# Mutating a nanobody against the acetyltransferase YpeA

The target is the acetyltransferase YpeA from Escherichia coli: MEIRVFRQEDFEEVITLWERCDLLRPWNDPEMDIERKMNHDVSLFLVAEVNGDVVGTVMGGYDGHRGSAYYLGVHPEFRGRGIANALLNRLEKKLIARGCPKIQINVPEDNDMVLGMYERLGYEHADVLSLGKRLIEDEEY

The starting nanobody, numbered sequentially along its chain, is: QLQLVESGGGLVQAGGSMRLSCAASRNIESLSVGWHRQAPGKQRELVAKILLSLIKYADSVKGRFTISRDNTKNTVYLQMNSLKVEDTAVYYCAARDRSINKEYWGQGTQVTVSS

Computed backbone of the complex, before any changes:
């Protein structure tokens, strides 16, 4: 298994993987999400490769204050092999190298398996409310 | 290379229906494929696009047009219902392969809606 930065050539394979992982939403254009990331900073956008196939992703970020992770997914047939852990461990190392002191993530409250995985990796529940506001509607852009 | 060939255009009365087909020369399942149109004297505009399970429509056609695909035939369809004179245009099929940063266009098919 190899973990590396996303490349343009991975584009279709990554979006297909996100479909398989149930990560696509009708309110978000995945092509635009990747384009925005490539135009901002692709260096924390990681893929896991097995035998030349992309089988996992994490879209990591650092805004100068906190690290983040989005689009964490592992191909259903490759789950249970520590791929998600390897992706997150590599992202954390890259964030540490940049002086990032803390990574924060959002987990759907009804996803006990994913929550358990993050707890094993040392992530703790934060006593805060997470609030969001839509600034740009993806339907048109 | 990818070739796209549109068919199904023609003349139809307002309120009528028509189905356009876009046949691709190879598998396009993972590509963003869409229909665009250009009326005389107007800029080309997106009508509808499909990417895997995601579908987007222009506001002007929502509820009247339906995009779909048949991956076994490498074909994308545009079902146009409740047609208006304003829908008169040349309709183009387009596909974007972002893994190689290439865009492919068909030759277009004329749709004319008469009152």
């Amino acid at each position: 298994m190899e973990i590396r930065v996303f490349r343009q050539e991975d584009f279709e394979e990554v979006i297909t993987l996100w479909e398989r992982c149930d990560l696509l939403r009708p309110w978000n254009d995945p092509e635009m999400d990747i384009e925005r990331k490539m135009n901002h900073d692709v260096s924390l956008f990681l893929v896991a490769e097995v035998n030349g196939d992309v089988v996992g992703t994490v879209m990591g970020g650092y805004d100068g204050h906190r690290g983040s992770a989005y689009y964490l997914g592992v191909h259903p047939e490759f789950r249970g092999r520590g791929i998600a852990n390897a992706l997150l461990n590599r992202l954390e190392k890259k964030l540490i190298a940049r002086g990032c002191p803390k990574i924060q993530i959002n987990v759907p409250e009804d996803n006990d398996m994913v929550l358990g995985m993050y707890e094993r990796l040392g992530y703790e529940h934060a006593d805060v409310l997470s609030l969001g506001k839509r600034l740009i509607e993806d339907e048109e852009y | 290379q990818l070739q796209l060939v549109e068919s199904g255009g023609g003349l139809v009365q307002a309120g009528g229906s028509m189905r356009l087909s876009c046949a691709a020369s190879r598998n396009i399942e993972s590509l963003s494929v869409g229909w665009h149109r250009q009326a005389p004297g107007k800029q080309r505009e997106l009508v509808a696009k499909i990417l895997l399970s995601l579908i987007k429509y222009a506001d002007s056609v929502k509820g009247r047009f339906t995009i779909s695909r048949d991956n076994t035939k490498n074909t994308v369809y545009l079902q146009m219902n409740s047609l208006k004179v304003e829908d008169t245009a040349v309709y183009y099929c387009a596909a974007r392969d972002r893994s190689i940063n290439k865009e492919y266009w068909g030759q277009g098919t004329q749709v004319t809606v008469s009152s």

All structures and binding changes described here are computational predictions rather than experimental measurements.

Variant 1. The binder receives Ser30 to His, Leu52 to Ala and Asp97 to Ile. Beforehand, Ser30 hydrogen-bonds to target Glu12, Leu52 rests against target Ile15 and Glu19, and Asp97 holds its negative charge near target Glu12. Predicted affinity increases, and this variant becomes the current lead. His30 lies against target Thr16, Ala52 reaches only target Glu19, and Ile97 just grazes target Glu12, which now hydrogen-bonds with binder Arg98 and Ser99. Relief of charge repulsion is a plausible cause, although no single mutation can be credited.

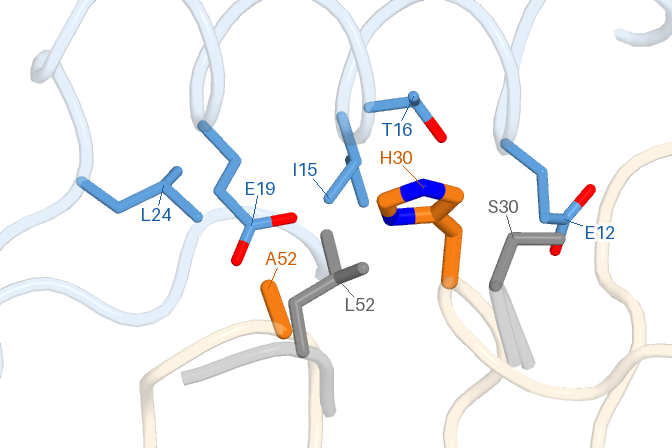
Leu52 to Ala and Ser30 to His, with old side chains in gray, new ones in orange and target Glu12, Ile15, Thr16 and Glu19 in blue. These views use one predicted model apiece and draw its polar contacts as dashes; the text counts only contacts that most of the models share.

Variant 2. Ser32 to Met is paired with Lys56 to Phe. In the current lead, Ser32 scarcely reaches target Glu31 and Lys56 lies against target Glu139. The modelled interface probably deteriorates, so neither mutation is kept. Met32 packs against target Glu31, and Phe56 spreads over target Glu139, Glu140 and Tyr141. Contact grows, but hydrophobic side chains may be poor partners for such acidic surroundings.

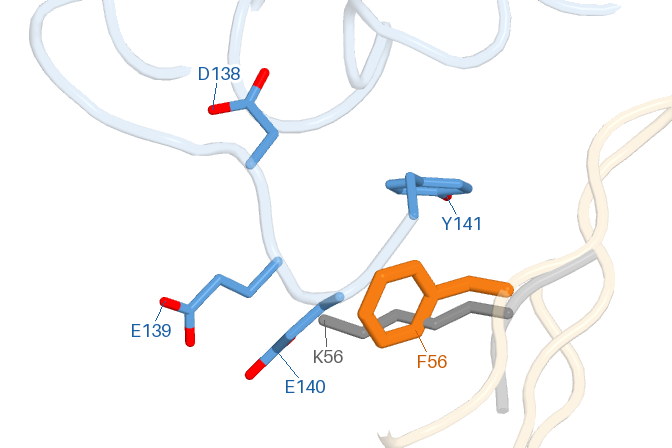
Lys56 to Phe beside target Asp138, Glu139, Glu140 and Tyr141.

Variant 3. Ile97 to Asn replaces a binder side chain that only brushes target Glu12. Predicted affinity is essentially unchanged, and Ile97 stays. Asn97 makes equally little contact. Since a polar residue serves about as well as a hydrophobic one, any earlier benefit at this position probably comes from removing the aspartate's charge.

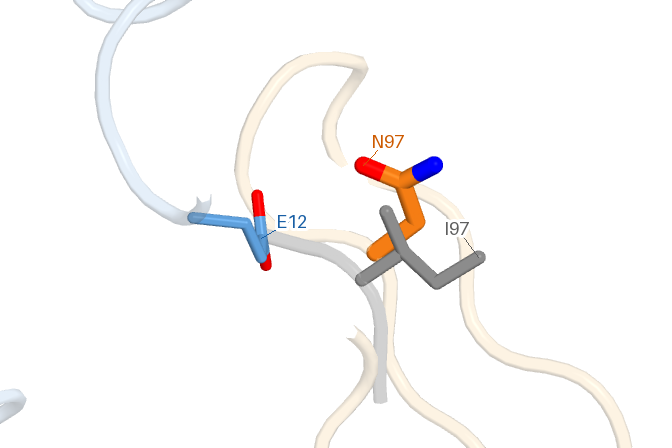
Ile97 to Asn near target Glu12.

Variant 4. His30 to Lys and Lys49 to Tyr are made together. Binder His30 sits against target Thr16, while Lys49 has marginal contact with target Glu140. Predicted affinity falls, and the current lead stands. Lys30 still meets target Thr16, and Tyr49 both packs against and hydrogen-bonds to target Tyr141. Binder Asp59, however, now lies near target Glu139. That repulsion may contribute, but the effects of the two mutations cannot be separated.

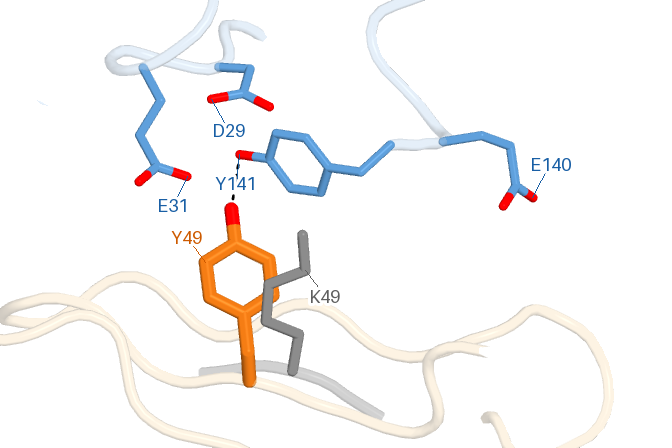
Lys49 to Tyr among target Asp29, Glu31, Glu140 and Tyr141.

Variant 5. Ser99 to Lys alters a binder CDR3 residue that touches target Glu9 and hydrogen-bonds to target Glu12 through both backbone and side chain. Predicted affinity probably decreases, and serine is retained. Lys99 preserves the packing and the backbone bond but loses the side-chain bond, and binder Arg98 stops packing against target Glu31. A small, well-placed hydroxyl seems more useful here than an added positive charge.

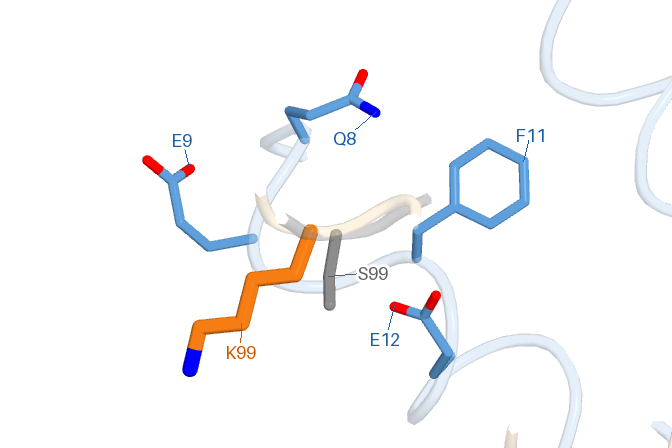
Ser99 to Lys with target Gln8, Glu9, Phe11 and Glu12.

Variant 6. Lys49 to Asn shortens a binder CDR2 side chain that just reaches target Glu140. The modelled interface holds steady, and the mutation is not adopted. Asn49 packs against and hydrogen-bonds to target Glu140, while binder Leu46 engages target Tyr141. These contacts with the target's C-terminal tail apparently add little, perhaps because a chain end is mobile and costly to hold in place.

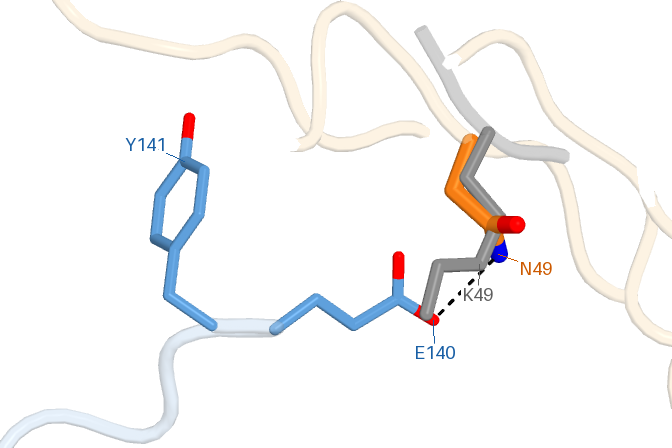
Lys49 to Asn next to target Glu140 and Tyr141.

Variant 7. Lys56 to Pro changes the binder CDR2 residue lying against target Glu139. Predicted affinity falls sharply, and Lys56 remains. The variant cannot be placed reliably on the target, so its contacts offer no explanation. Proline restricts the backbone and lacks an amide hydrogen, and it may distort this part of the nanobody.

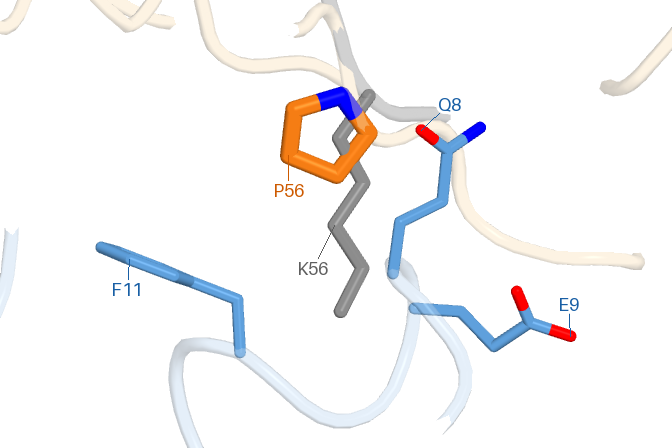
Lys56 to Pro, with the old binder superimposed on the new pose and target Gln8, Glu9 and Phe11 drawn.

Variant 8. Ala52 to Leu is combined with Arg98 to Tyr. Binder Ala52 touches only target Glu19. Binder Arg98 makes backbone hydrogen bonds to target Gln8 and Glu12, packs against target Phe11 and Glu31, and forms salt bridges with target Glu31 and Glu35. The modelled interface improves, and both mutations enter the current lead. Leu52 regains target Ile15, while Tyr98 keeps the backbone bonds and lies against target Phe11, Glu31 and Glu35 without salt bridges. Restored hydrophobic contact could explain the gain, though this pair alone cannot establish that.

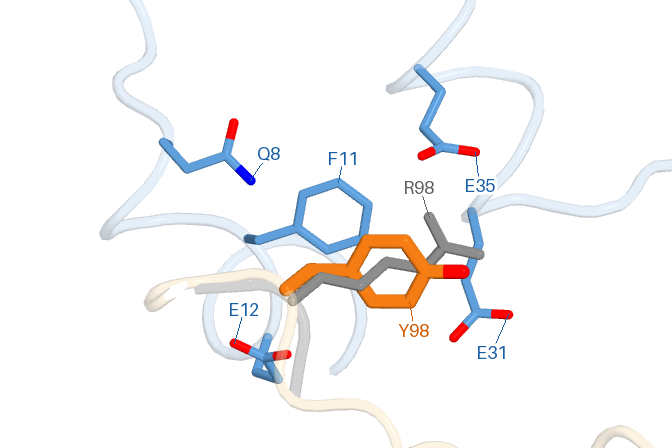
Arg98 to Tyr among target Gln8, Phe11, Glu12, Glu31 and Glu35.

Variant 9. Tyr98 to Arg exchanges the binder ring resting on target Phe11, Glu31 and Glu35 for the original side chain. Predicted affinity rises slightly, making this the current lead. Arg98 recovers its salt bridges to target Glu31 and Glu35. The small margin suggests that the backbone bonds and packing common to both residues do much of the work. This design differs from variant 1 only by Leu52, so the predictions favor leucine over alanine there.

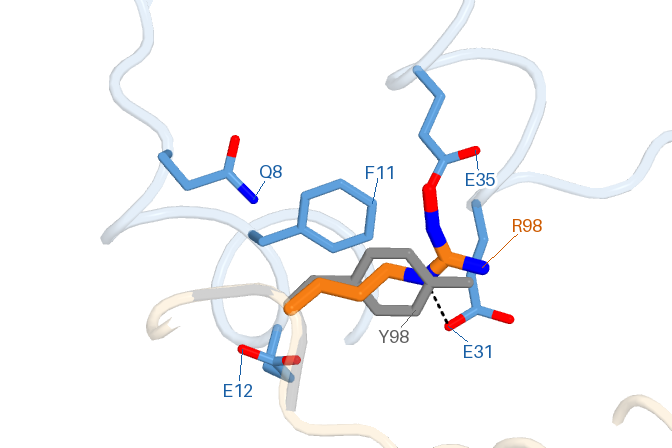
Tyr98 to Arg with target Gln8, Phe11, Glu12, Glu31 and Glu35.

Variant 10. The mutations are Leu31 to Ser, Leu52 to Ala and Arg96 to Leu. In the current lead, Leu31 contacts target Glu12, Leu52 covers target Ile15 and Glu19, and Arg96 skims target Glu12 and Glu35. A large decrease in predicted affinity follows, and all three are discarded. Ser31 and Leu96 hardly reach target Glu12, and Ala52 loses target Ile15. Reduced packing probably contributes, as may the removal of a positive charge near an acidic surface.

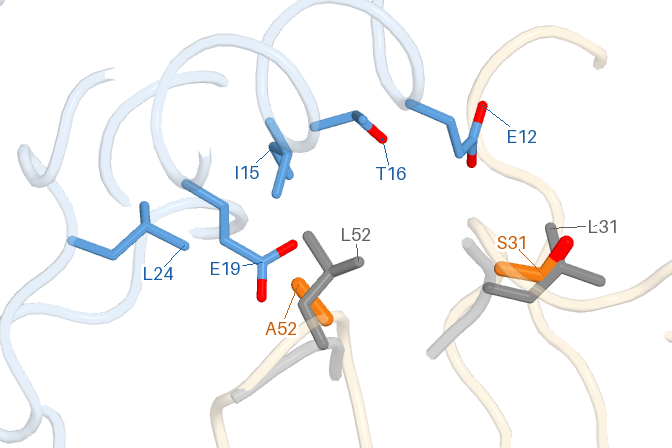
Leu52 to Ala and Leu31 to Ser opposite target Glu12, Ile15, Thr16 and Glu19.

Variant 11. Ser99 to Pro replaces the binder residue that touches target Glu9 and hydrogen-bonds to target Glu12. The modelled interface deteriorates severely, leaving the current lead in place. No trustworthy binding arrangement emerges. Proline has neither a hydroxyl nor a backbone amide hydrogen, so it probably forfeits even the backbone bond that lysine preserves in variant 5.

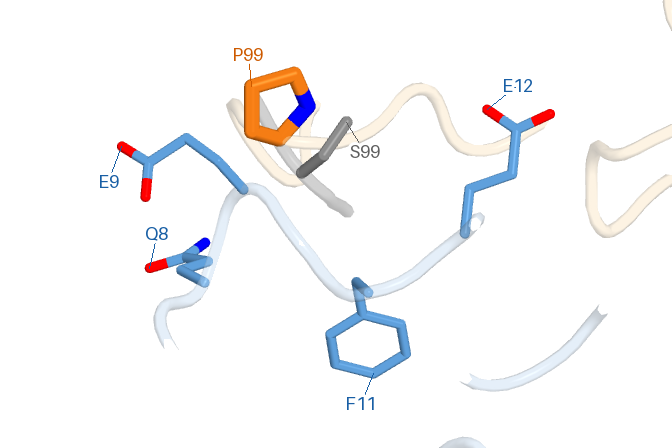
Ser99 to Pro beside target Gln8, Glu9, Phe11 and Glu12.

Variant 12. Leu51 to Tyr, Ser53 to Asn and Arg98 to Trp are introduced together. On the binder, Leu51 touches target Glu31, Ser53 hydrogen-bonds to target Glu19, and Arg98 pairs with target Glu31 and Glu35. Predicted affinity decreases greatly, and none is kept. Tyr51 adds contact with target Ile15, while Asn53 keeps the backbone bond to target Glu19 but loses the side-chain bond. Trp98 hydrogen-bonds to target Glu31 but forms no salt bridges, and binder Asp59 approaches target Glu139. Poorer charge pairing and added bulk may share the blame.

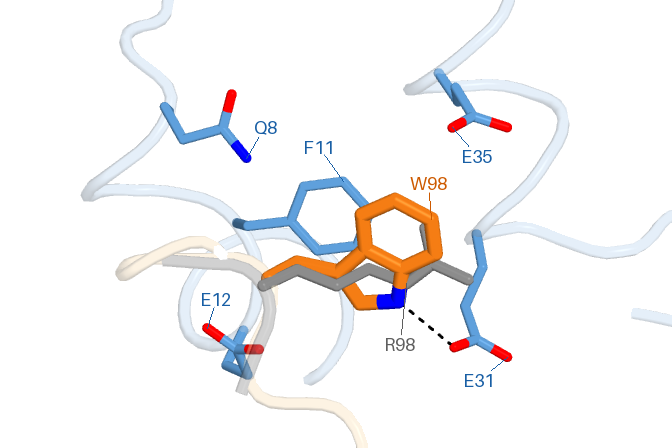
Arg98 to Trp among target Gln8, Phe11, Glu12, Glu31 and Glu35.

Variant 13. This variant carries Leu31 to Phe, Leu52 to Val and Ile55 to Thr. Binder Leu31 meets target Glu12, Leu52 meets target Ile15 and Glu19, and Ile55 has no consistent target partner. Predicted affinity falls steeply, so the current lead is retained. The resulting pose is too uncertain to interpret. The shorter valine might lose useful packing, but any of the mutations could be responsible.

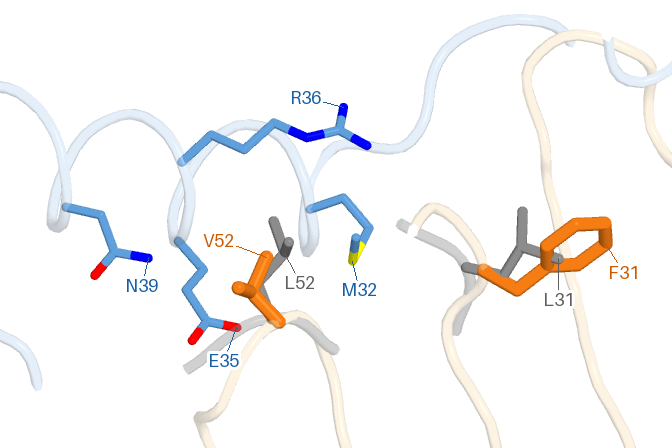
Leu52 to Val and Leu31 to Phe, with the old binder superimposed on the new pose and target Met32, Glu35, Arg36 and Asn39 drawn.

Variant 14. CDR2 receives Lys49 to Asn, Ser53 to His and Ala58 to Tyr. In the current lead, Lys49 forms salt bridges with target Asp29 and Glu31, Ser53 bonds to target Glu19, and Ala58 makes no stable contact. Predicted affinity stays about level, and the mutations are set aside. Asn49 hydrogen-bonds to target Tyr141, His53 bonds to target Glu19 and reaches target Leu24, and Tyr58 finds no lasting partner. The new contacts may offset the lost salt bridges, or those bridges may be worth little.

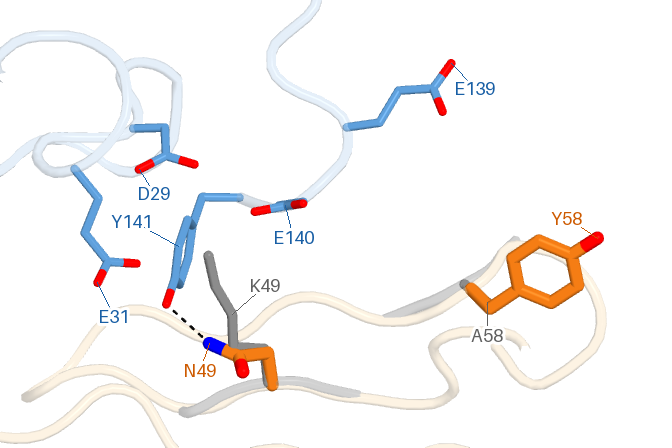
Lys49 to Asn and Ala58 to Tyr with target Asp29, Glu31, Glu139, Glu140 and Tyr141.

Variant 15. Leu31 to Phe accompanies Arg98 to Tyr and Lys102 to Glu. Binder Leu31 rests on target Glu12, Arg98 bridges to target Glu31 and Glu35, and Lys102 has no persistent contact. The modelled interface is neither clearly better nor worse, so the current lead continues. Phe31 keeps target Glu12, Tyr98 repeats its earlier backbone bonds and packing, and Glu102 remains unengaged. Phenylalanine thus seems tolerable at binder position 31, shifting suspicion in variant 13 toward Val52 or Thr55.

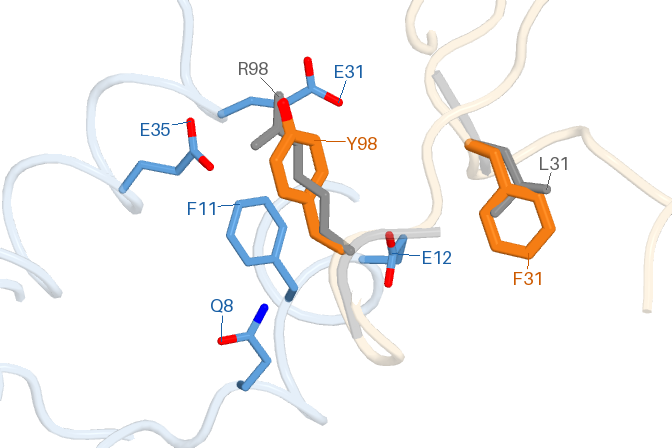
Arg98 to Tyr and Leu31 to Phe near target Gln8, Phe11, Glu12, Glu31 and Glu35.

Variant 16. Ser32 to Arg enlarges a binder CDR1 residue that hydrogen-bonds to target Glu31 in the current lead. Predicted affinity decreases, and serine stays. Arg32 forms a salt bridge with target Glu31, but binder Lys49 loses its own bridge to that residue. Binder His30 also loses its hydrogen bond to target Thr16, and binder Leu31 its packing against target Glu12. The long side chain appears to gain a partner by unsettling its neighbors.

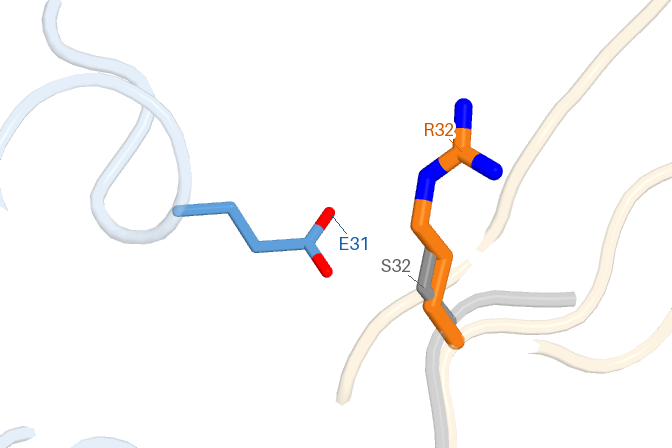
Ser32 to Arg beside target Glu31.

Variant 17. Leu52 to Ile moves the branch point of the binder side chain covering target Ile15 and Glu19. The modelled interface deteriorates greatly, and leucine is kept. Ile52 retains both contacts and adds target Thr16, but binder His30 no longer hydrogen-bonds to that threonine, and binder Leu31 loses target Glu12. Branching next to the backbone may disturb the fit of the adjacent CDR1, an idea also consistent with the valine in variant 13.

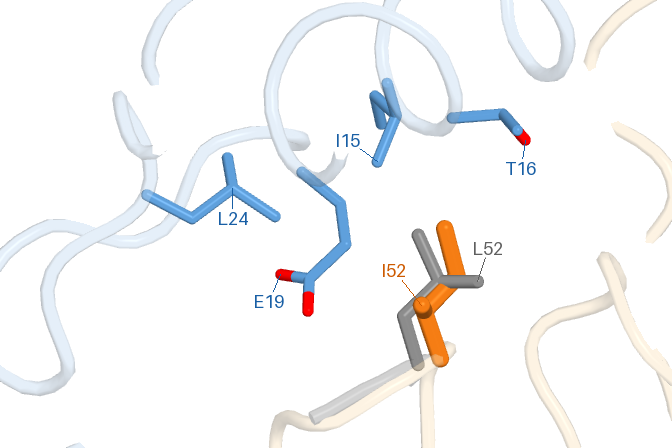
Leu52 to Ile with target Ile15, Thr16, Glu19 and Leu24.

The best design overall is variant 9, which differs from the start by Ser30 to His and Asp97 to Ile. Its predicted affinity is far higher than that of the starting nanobody, and its interface is modelled with moderate confidence.

Its sequence is: QLQLVESGGGLVQAGGSMRLSCAASRNIEHLSVGWHRQAPGKQRELVAKILLSLIKYADSVKGRFTISRDNTKNTVYLQMNSLKVEDTAVYYCAARIRSINKEYWGQGTQVTVSS

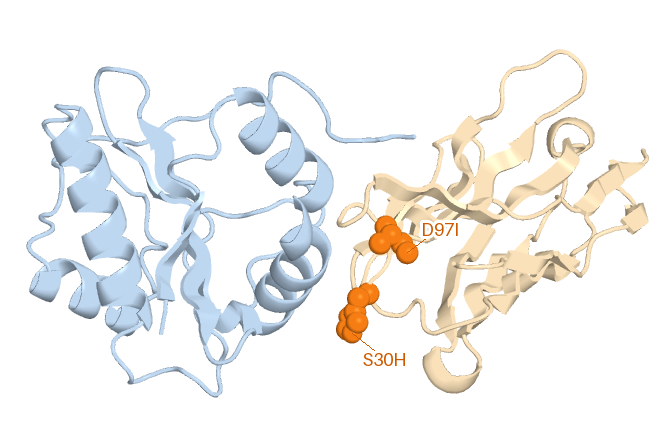
The final complex, with the target in pale blue, the binder in pale orange and the side chains changed by Ser30 to His and Asp97 to Ile as orange spheres.

Against this acidic face of YpeA, the predictions favor well-placed hydrogen-bond donors and closely fitting side chains. In the binder's CDR3, they favor Arg98 against target Phe11, Glu31 and Glu35, with tyrosine close behind, along with Ser99 bonded to target Glu12 and an uncharged residue at position 97. In CDR2, they favor leucine specifically at position 52, over target Ile15 and Glu19, beside a donor such as Ser53. In CDR1, the preferred combination is His30 at target Thr16, a sizeable hydrophobic residue at binder position 31 and a small serine at binder position 32.

The predictions disfavor proline at binder positions 56 and 99, alanine or isoleucine at 52, and probably an acidic residue near target Glu12. Extra positive charge at binder positions 32 or 99 brings no predicted gain despite the surrounding glutamates, and additional contacts with the target's C-terminal tail do not reliably improve the modelled interface.